# Shaping an antibody Fv against a DUF222 domain-containing protein

The target is a DUF222 domain-containing protein from the Terrabacteria group: MTDEHRTPRPEDDAARLGLVVVGEAAALQSGDEAALDASEQNIRDTIDELVDEPLTPRQEEVVERLAAAGGTLTAGLSGALAAQSGRSVDDVLEGAARSVVWQQRLADEREDAGTQQRDPQNENGHDEG

The starting Fv, with its heavy chain (HC) and light chain (LC) each numbered sequentially: VH: QVQLVQSGAEVKKPGASVKVSCKAFGYTFTDHFLHWVRQAPGQGLEWVGWIKPKNGITRYAQKFQGRVTMTRDTSISTAYMELSRLRSDDTAVYYCARQFNSLFRPFPSWGQGTMVTVSS VL: DIQMTQSPSSVSASVGDRVTIACQASQYIFELLNWYQQRPGKAPQLLIYAADDLQSGVPSRFSGSGSGTDFTLTINSLQPEDFATYYCQQTVLYPFTFGGGTKLEIK

Structure prediction before any mutation:
Amino acid sequence: MTDEHRTPRPEDDAARLGLVVVGEAAALQSGDEAALDASEQNIRDTIDELVDEPLTPRQEEVVERLAAAGGTLTAGLSGALAAQSGRSVDDVLEGAARSVVWQQRLADEREDAGTQQRDPQNENGHDEG
Amino acid sequence: QVQLVQSGAEVKKPGASVKVSCKAFGYTFTDHFLHWVRQAPGQGLEWVGWIKPKNGITRYAQKFQGRVTMTRDTSISTAYMELSRLRSDDTAVYYCARQFNSLFRPFPSWGQGTMVTVSS
Amino acid sequence: DIQMTQSPSSVSASVGDRVTIACQASQYIFELLNWYQQRPGKAPQLLIYAADDLQSGVPSRFSGSGSGTDFTLTINSLQPEDFATYYCQQTVLYPFTFGGGTKLEIK
């Protein structure tokens, strides 16, 4: 089924925020100052995308710091797991990102399954096209 | 049956401004970001920016910052893009496009495009 | 900015052929990669989002794959209506950026 007309879902926002956190972790692990600056700008931009009203400067700071703290924790844990497992940090972070996207795909499957179970009779009327 | 209908072609002189409109049909206008993308003749696609119709917040590509203004009128489900201090390399087709989710942010619906020609 | 490099810039193929188009990002973009088809004189049309999810109404001969930095669009059993230019797009960071395009010419 098409997502073209769908109202935005909370699960999509949650997945977006999760990827922002993983992206911050990847930037931290890279040691690239430009990548980190871009990632931190992306946190600010994502806040603006997802809120319905402008946040106060203090509210924005709190949300931004929470996302950055999540990124720092994710970076540290991913580095430790990579060292322990012999995997690259990039492979570990890819797994984290896939886990975030997987939760959104499970929500899609529930929604699609509900749609597929719809009886055509629920739509009252007939095709006039 | 989402449809985005744009204003007609414009011919402008260098230094002028142009304002392109994009009227939305078939969806709740305030639920989805609207993007502007341009394409110079024979060239690829270049993202200009977006507007969030619900609250009017905008984001522009840095190269257009200071020259582009995006607005909307929610009462008529219409978005606008105004580009000022035009130069010949602003000659392009300008598209509006609707984003449909916040995660992957694809553009499933596009306007027909508005040709803007800047010539002396 | 994230640069998106498409290859090849053009390809000629016959009806029924299998065609692959590559797209490479200059940094990690997860699966936030979309593909568009643009026929001459027309607006782009979304084919694939999230690297491998087909947009509604797109024929199943189109498929996408990849994650991270390397992505492919595959057209199985090429049809005459597939003559177009194809663009990839990343949506991880602003500015959103498109690949330079791949022009598919039908022999």
């Amino acid at each position: 089924m098409t997502d073209e007309h769908r109202t935005p879902r909370p699960e999509d926002d949650a997945a977006r925020l999760g990827l922002v956190v993983v992206g911050e972790a990847a930037a931290l692990q890279s040691g690239d100052e430009a990548a980190l600056d871009a990632s931190e700008q992306n946190i600010r931009d994502t806040i603006d995308e997802l809120v319905d009203e402008p946040l106060t400067p203090r509210q924005e700071e709190v949300v931004e710091r929470l996302a950055a703290a999540g990124g720092t924790l994710t970076a540290g844990l991913s580095g430790a797991l990579a060292a322990q497992s012999g995997r690259s940090v990039d492979d570990v972070l890819e797994g984290a990102a896939r886990s975030v996207v997987w939760q959104q795909r499970l929500a899609d499957e529930r929604e699609d399954a509900g749609t597929q179970q719809r009886d055509p009779q629920n739509e009252n009327g007939h095709d006039e096209g | 049956q989402v449809q985005l209908v744009q204003s007609g072609a414009e011919v402008k002189k260098p230094g002028a401004s142009v304002k392109v409109s994009c009227k939305a049909f078939g969806y709740t206008f305030t639920d989805h970001f609207l993007h502007w993308v341009r394409q110079a003749p024979g060239q690829g696609l270049e993202w200009v920016g977006w507007i969030k119709p619900k609250n009017g917040i905008t984001r522009y590509a840095q190269k257009f910052q200071g020259r582009v203004t995006m607005t909307r009128d929610t009462s008529i489900s219409t978005a606008y893009m105004e580009l000022s201090r035009l130069r010949s390399d602003d000659t392009a087709v300008y598209y509006c496009a609707r984003q449909f989710n916040s995660l992957f942010r694809p553009f499933p619906s596009w306007g027909q495009g508005t040709m803007v020609t800047v010539s002396s | 900015d994230i640069q998106m490099t498409q290859s090849p810039s053009s390809v000629s193929a016959s009806v029924g052929d299998r065609v692959t188009i590559a797209c490479q990002a200059s940094q990690y973009i997860f699966e936030l990669l979309n593909w568009y088809q643009q026929r001459p004189g027309k607006a782009p049309q979304l084919l694939i989002y999230a690297a491998d999810d087909l947009q509604s109404g797109v024929p199943s001969r189109f498929s996408g794959s990849g994650s991270g930095t390397d992505f492919t669009l595959t057209i199985n059993s090429l049809q005459p209506e597939d003559f177009a230019t194809y663009y990839c797009q990343q949506t991880v960071l602003y500015p959103f950026t498109f690949g330079g395009g791949t022009k598919l010419e039908i022999k």

Nothing here has been tested at the bench; all structures and effects on binding are computed predictions.

## The LC framework

What happens when LC Y49S trims a framework tyrosine to serine? Predicted binding is much weaker. LC Tyr49 only grazes target Asp3, yet with serine the Fv can no longer be placed on the target with confidence. So slight a contact does not explain the loss; the ring may instead support the neighboring loops. The starting design remains the parent, the best design so far, on which the next step builds.

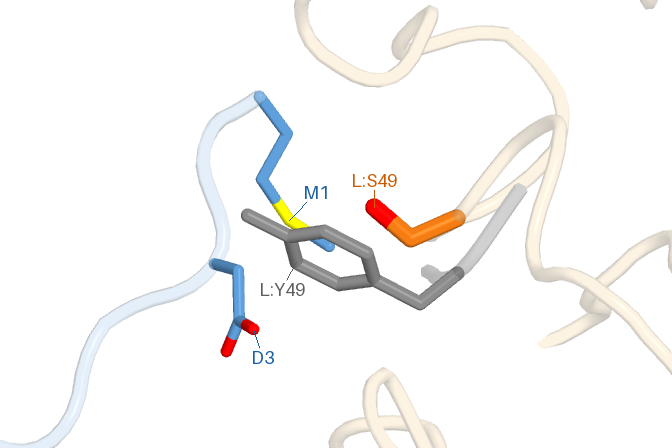
LC Y49S, with the old side chain in gray, the new one in orange, and target Met1 and Asp3 in blue. These views use one predicted model apiece and draw its polar contacts as dashes; the text goes by what most predictions agree on, which may be fewer bonds.

## The HC loops and CDR-L1

How does the Fv respond to HC I57K, in CDR-H2? It is predicted to bind more strongly. The isoleucine only brushes target Asp48 and Pro54, whereas the lysine rests against Asp48, and HC Lys52 gains a salt bridge to target Asp52. A long, positive side chain plausibly suits this acidic stretch better than a branched hydrocarbon. This variant becomes the parent.

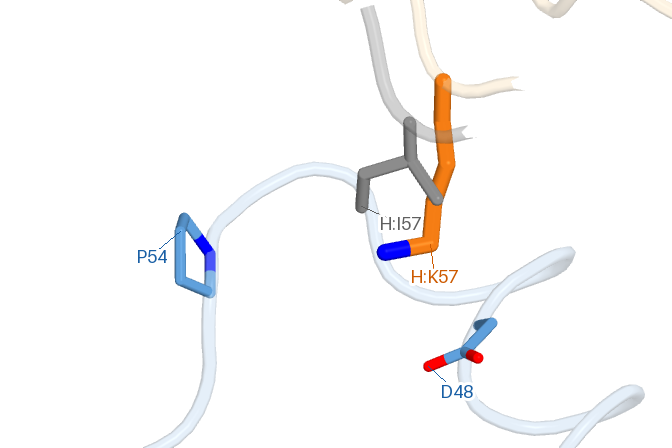
HC I57K beside target Asp48 and Pro54.

What comes of pairing HC P108H in CDR-H3 with LC F30M in CDR-L1? The pair greatly weakens predicted binding and is dropped. HC Pro108 lies against target Glu4, while the histidine contacts and hydrogen-bonds to Asp3. LC Phe30 touches target Val22 and Ala97; methionine keeps Val22 but exchanges Ala97 for Leu19 and Gly23. Other contacts appear too, so more contacts need not mean a better design. Losing the proline's rigidity or the phenylalanine's flat ring could be responsible, but this step cannot separate them.

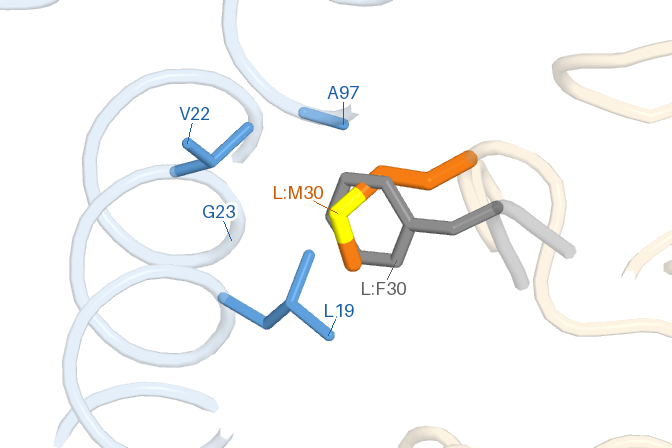
LC F30M among target Leu19, Val22, Gly23 and Ala97.

And if HC R59S shortens an arginine in CDR-H2? Predicted binding is weaker, so the arginine stays. HC Arg59 lies along target Asp45 and forms a salt bridge with it, where serine offers only a hydrogen bond. The Fv also shifts, losing contacts with target Glu4, Leu19 and Val22. A larger side chain against Asp45 may help to hold the whole binder in position.

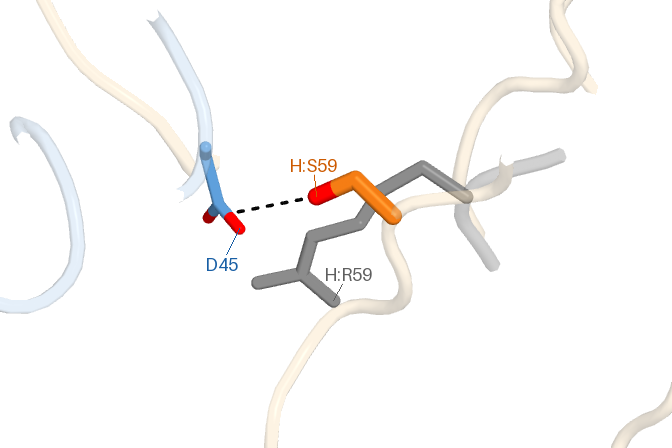
HC R59S next to target Asp45.

What is the effect of removing two charges, through HC R105L in CDR-H3 and LC D52S in CDR-L2? Together they weaken predicted binding, and neither is kept. HC Arg105 sits against the like-charged target Arg16 but also forms a salt bridge with Glu49. Leucine still touches Arg16, shedding both the repulsion and the bridge. LC Asp52 pairs with the target's own Arg105, while serine finds no lasting partner. The lost charge pairs probably outweigh the relief, though neither substitution can be blamed alone.

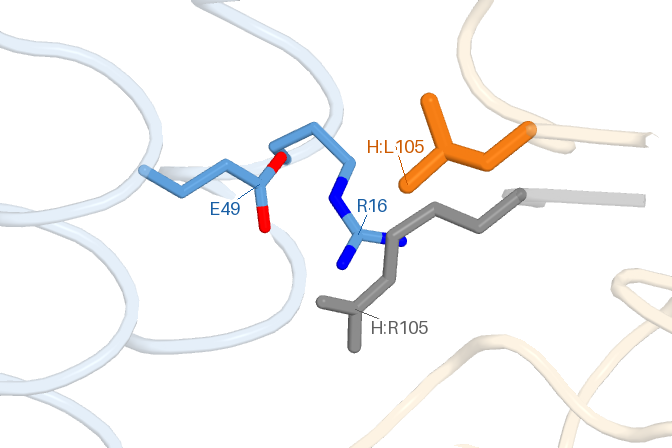
HC R105L with target Arg16 and Glu49.

How does CDR-H2 fare with two new rings, HC N55F and HC R59H? Predicted binding is about the same, and the parent stands. HC Asn55 hydrogen-bonds to the backbone of target Asp52, whereas phenylalanine leans on Asp52 and Glu53. HC His59 keeps the arginine's contact with target Asp45 without its salt bridge. HC Lys54 loses its hold on target Asp52, while contacts form elsewhere with target Met1, Asp48 and Val101. Bulk may matter more than charge at HC position 59, or the two substitutions may simply offset each other.

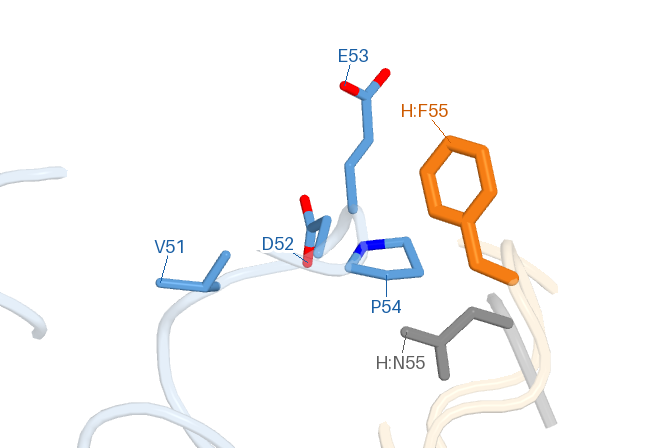
HC N55F alongside target Val51, Asp52, Glu53 and Pro54.

What does HC K52N do in the same loop? It leaves predicted binding far weaker and is set aside. HC Lys52 hydrogen-bonds to the backbone of target Glu49 and Val51 and forms a salt bridge with Asp52. Asparagine, shorter and neutral, holds no consistent contact, and farther away HC Arg98 lets go of target Glu4. The lysine's reach and charge appear to anchor the loop where the target's helix ends.

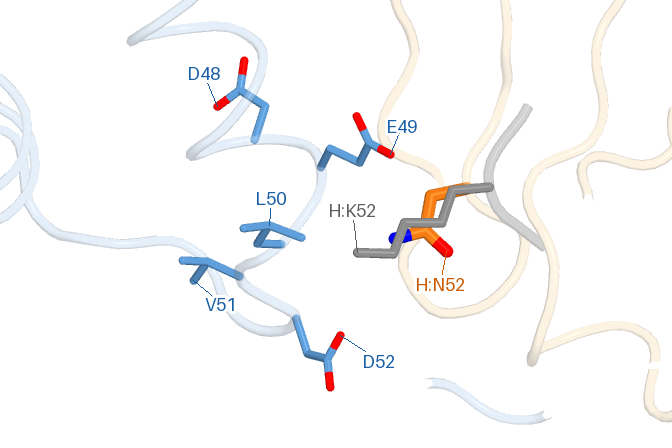
HC K52N facing the target stretch from Asp48 to Asp52.

What if HC K52N comes together with HC K54R? Against the parent, predicted binding is weaker, so both lysines remain. HC Asn52 just skims target Asp52, in place of the lysine's hydrogen bonds and salt bridge. HC Arg54 preserves the salt bridge that Lys54 makes to target Asp52, though not its close packing. The loss is smaller than with K52N alone, suggesting that arginine partly compensates, but the contacts do not show how.

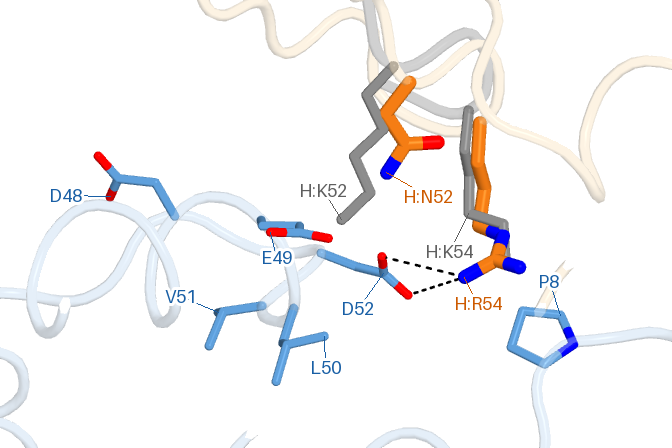
HC K52N and HC K54R with target Pro8 and Asp48 through Asp52.

## CDR-L3 and the base of CDR-H3

What follows when LC V92Y places a large aromatic side chain in CDR-L3? Predicted binding becomes stronger. Valine hardly reaches target Asn42, while tyrosine settles against Leu19 on another helix, probably covering nonpolar surface that the smaller residue cannot. Across the interface, HC Lys57 and Arg59 gain polar contacts with target Asp48, although some HC contacts with target Glu4, Val51 and Asp52 lapse. The parent now carries HC I57K and LC V92Y.

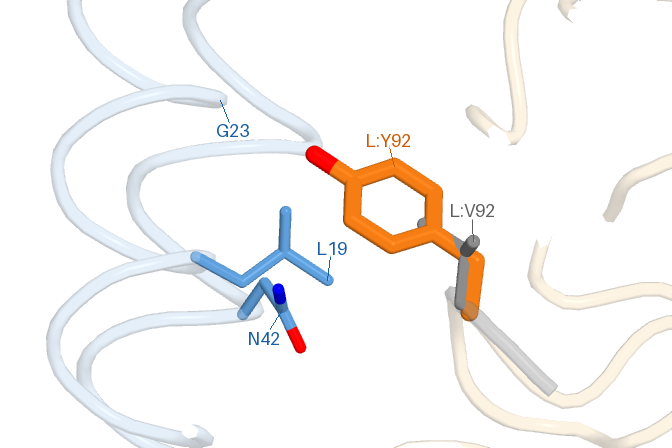
LC V92Y near target Leu19, Gly23 and Asn42.

How much difference does HC R98H make, at the base of CDR-H3? Predicted binding is essentially unchanged, and the substitution is not adopted. In this parent, HC Arg98 makes only glancing contact with target Glu4 and His5. Histidine sits against Glu4 and hydrogen-bonds to its backbone, but HC Lys57 loses its polar contacts with target Asp48 and Val51. The gains and losses may cancel, and arginine seems dispensable here.

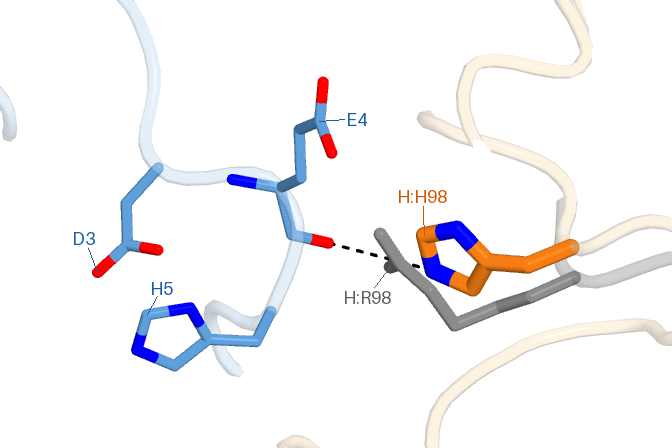
HC R98H by target Asp3, Glu4 and His5.

Where does HC R98G lead when combined with LC L93F? The result is stronger predicted binding, and both substitutions join the parent. Glycine gives up the arginine's faint contacts, while HC His32 and Phe100 now engage target His5, perhaps because the target's N-terminal segment has more room. LC Phe93 retains the leucine's contact with target Asn42 and extends to Ala38. LC Tyr92 also gains a backbone hydrogen bond to Asn42, though HC Leu103 parts from target Leu19. Either substitution, or both, could account for the improvement.

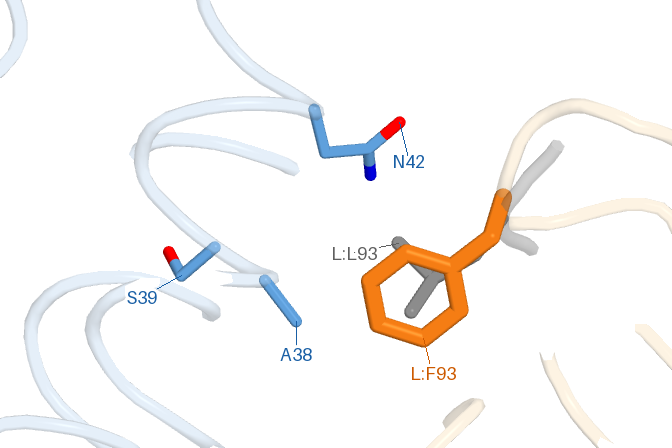
LC L93F with target Ala38, Ser39 and Asn42.

## LC position 92 and CDR-H1

What happens when LC Y92L exchanges the ring for an aliphatic side chain? Binding is predicted to be weaker, and the parent keeps its tyrosine. Leucine preserves the backbone hydrogen bond to target Asn42 but loses the contact with Leu19. HC Asp31 and His32 also lose contacts with target Thr7 and His5, respectively. Being hydrophobic is apparently not enough at this position without the reach or shape of a ring.

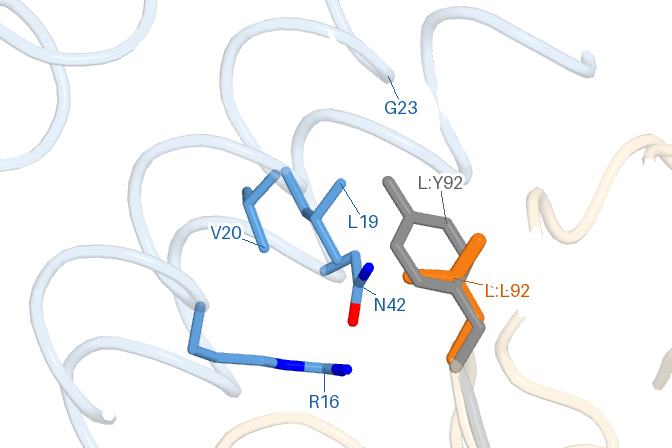
LC Y92L amid target Arg16, Leu19, Val20, Gly23 and Asn42.

How does LC Y92V, which restores the starting residue, behave in the present parent? It too gives weaker predicted binding and is discarded. Again the backbone hydrogen bond to target Asn42 survives while the contact with Leu19 disappears. Since a backbone bond needs no particular side chain, the comparison points to Leu19 as the likely source of the tyrosine's advantage.

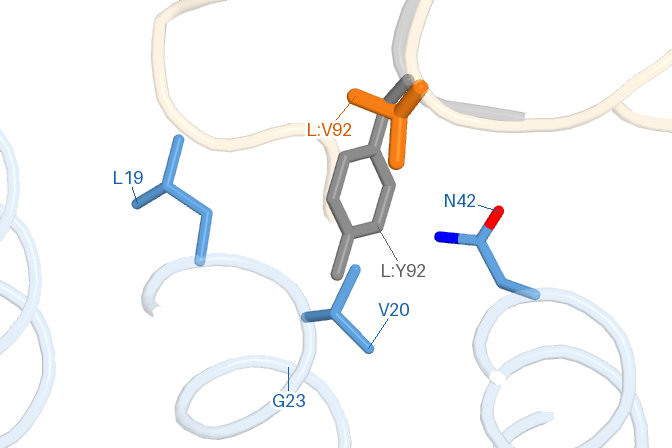
LC Y92V with target Leu19, Val20, Gly23 and Asn42.

What about HC F33K in CDR-H1, together with LC Y92F? Predicted binding stays roughly level, so the parent is retained. HC Lys33 lies against target Glu49 as the phenylalanine does and adds a salt bridge, but HC Lys57 loses its packing and salt bridge with target Asp48. LC Phe92 keeps the tyrosine's contacts with target Leu19 and Asn42 and adds Val20. This suggests that the ring matters more than the hydroxyl, although one substitution could be masking the other.

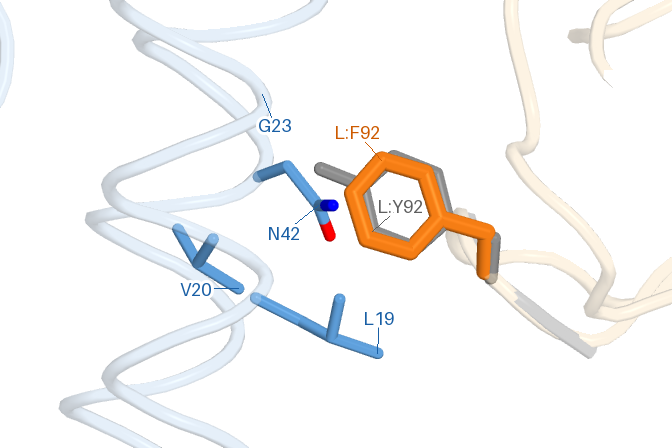
LC Y92F beside target Leu19, Val20, Gly23 and Asn42.

## The whole interface

The best design overall carries HC I57K, HC R98G, LC V92Y and LC L93F. Its predicted binding is much stronger than that of the starting Fv, and its interface is modelled with confidence.

Its sequence is: VH: QVQLVQSGAEVKKPGASVKVSCKAFGYTFTDHFLHWVRQAPGQGLEWVGWIKPKNGKTRYAQKFQGRVTMTRDTSISTAYMELSRLRSDDTAVYYCAGQFNSLFRPFPSWGQGTMVTVSS VL: DIQMTQSPSSVSASVGDRVTIACQASQYIFELLNWYQQRPGKAPQLLIYAADDLQSGVPSRFSGSGSGTDFTLTINSLQPEDFATYYCQQTYFYPFTFGGGTKLEIK

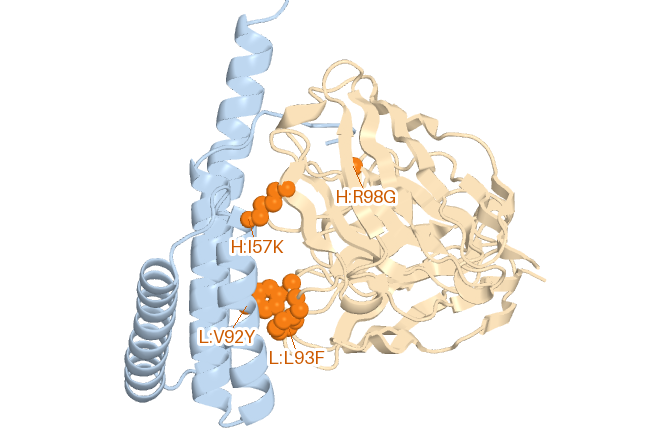
The whole complex, with the target in pale blue, the Fv in pale orange and the side chains that differ from the start as orange spheres.

What, then, does this target want from a binder? Along its acidic stretch from Asp45 to Asp52, the predictions favor long, positive side chains. HC Lys52, Lys57 and Arg59 have the clearest support, and HC Lys54 and Arg105 supply further salt bridges. Extra charge is no guarantee, since the variant with HC Lys33 only matches its parent.

On the target's helices, the predictions favor aromatic LC residues. The firmest case is a ring at LC position 92 against target Leu19. LC Phe93 on target Ala38 and Asn42, and LC Phe30 on target Val22 and Ala97, fit the pattern, though both positions are varied only in paired substitutions. Around target His5, HC Tyr27, His32 and Phe100 carry much of the contact, and HC position 98 appears to need no side chain.

The predictions argue against short, neutral residues at HC positions 52 and 59, aliphatic residues at LC position 92, and the pairs HC P108H with LC F30M and HC R105L with LC D52S. They also favor keeping LC Tyr49, however little of the target it touches.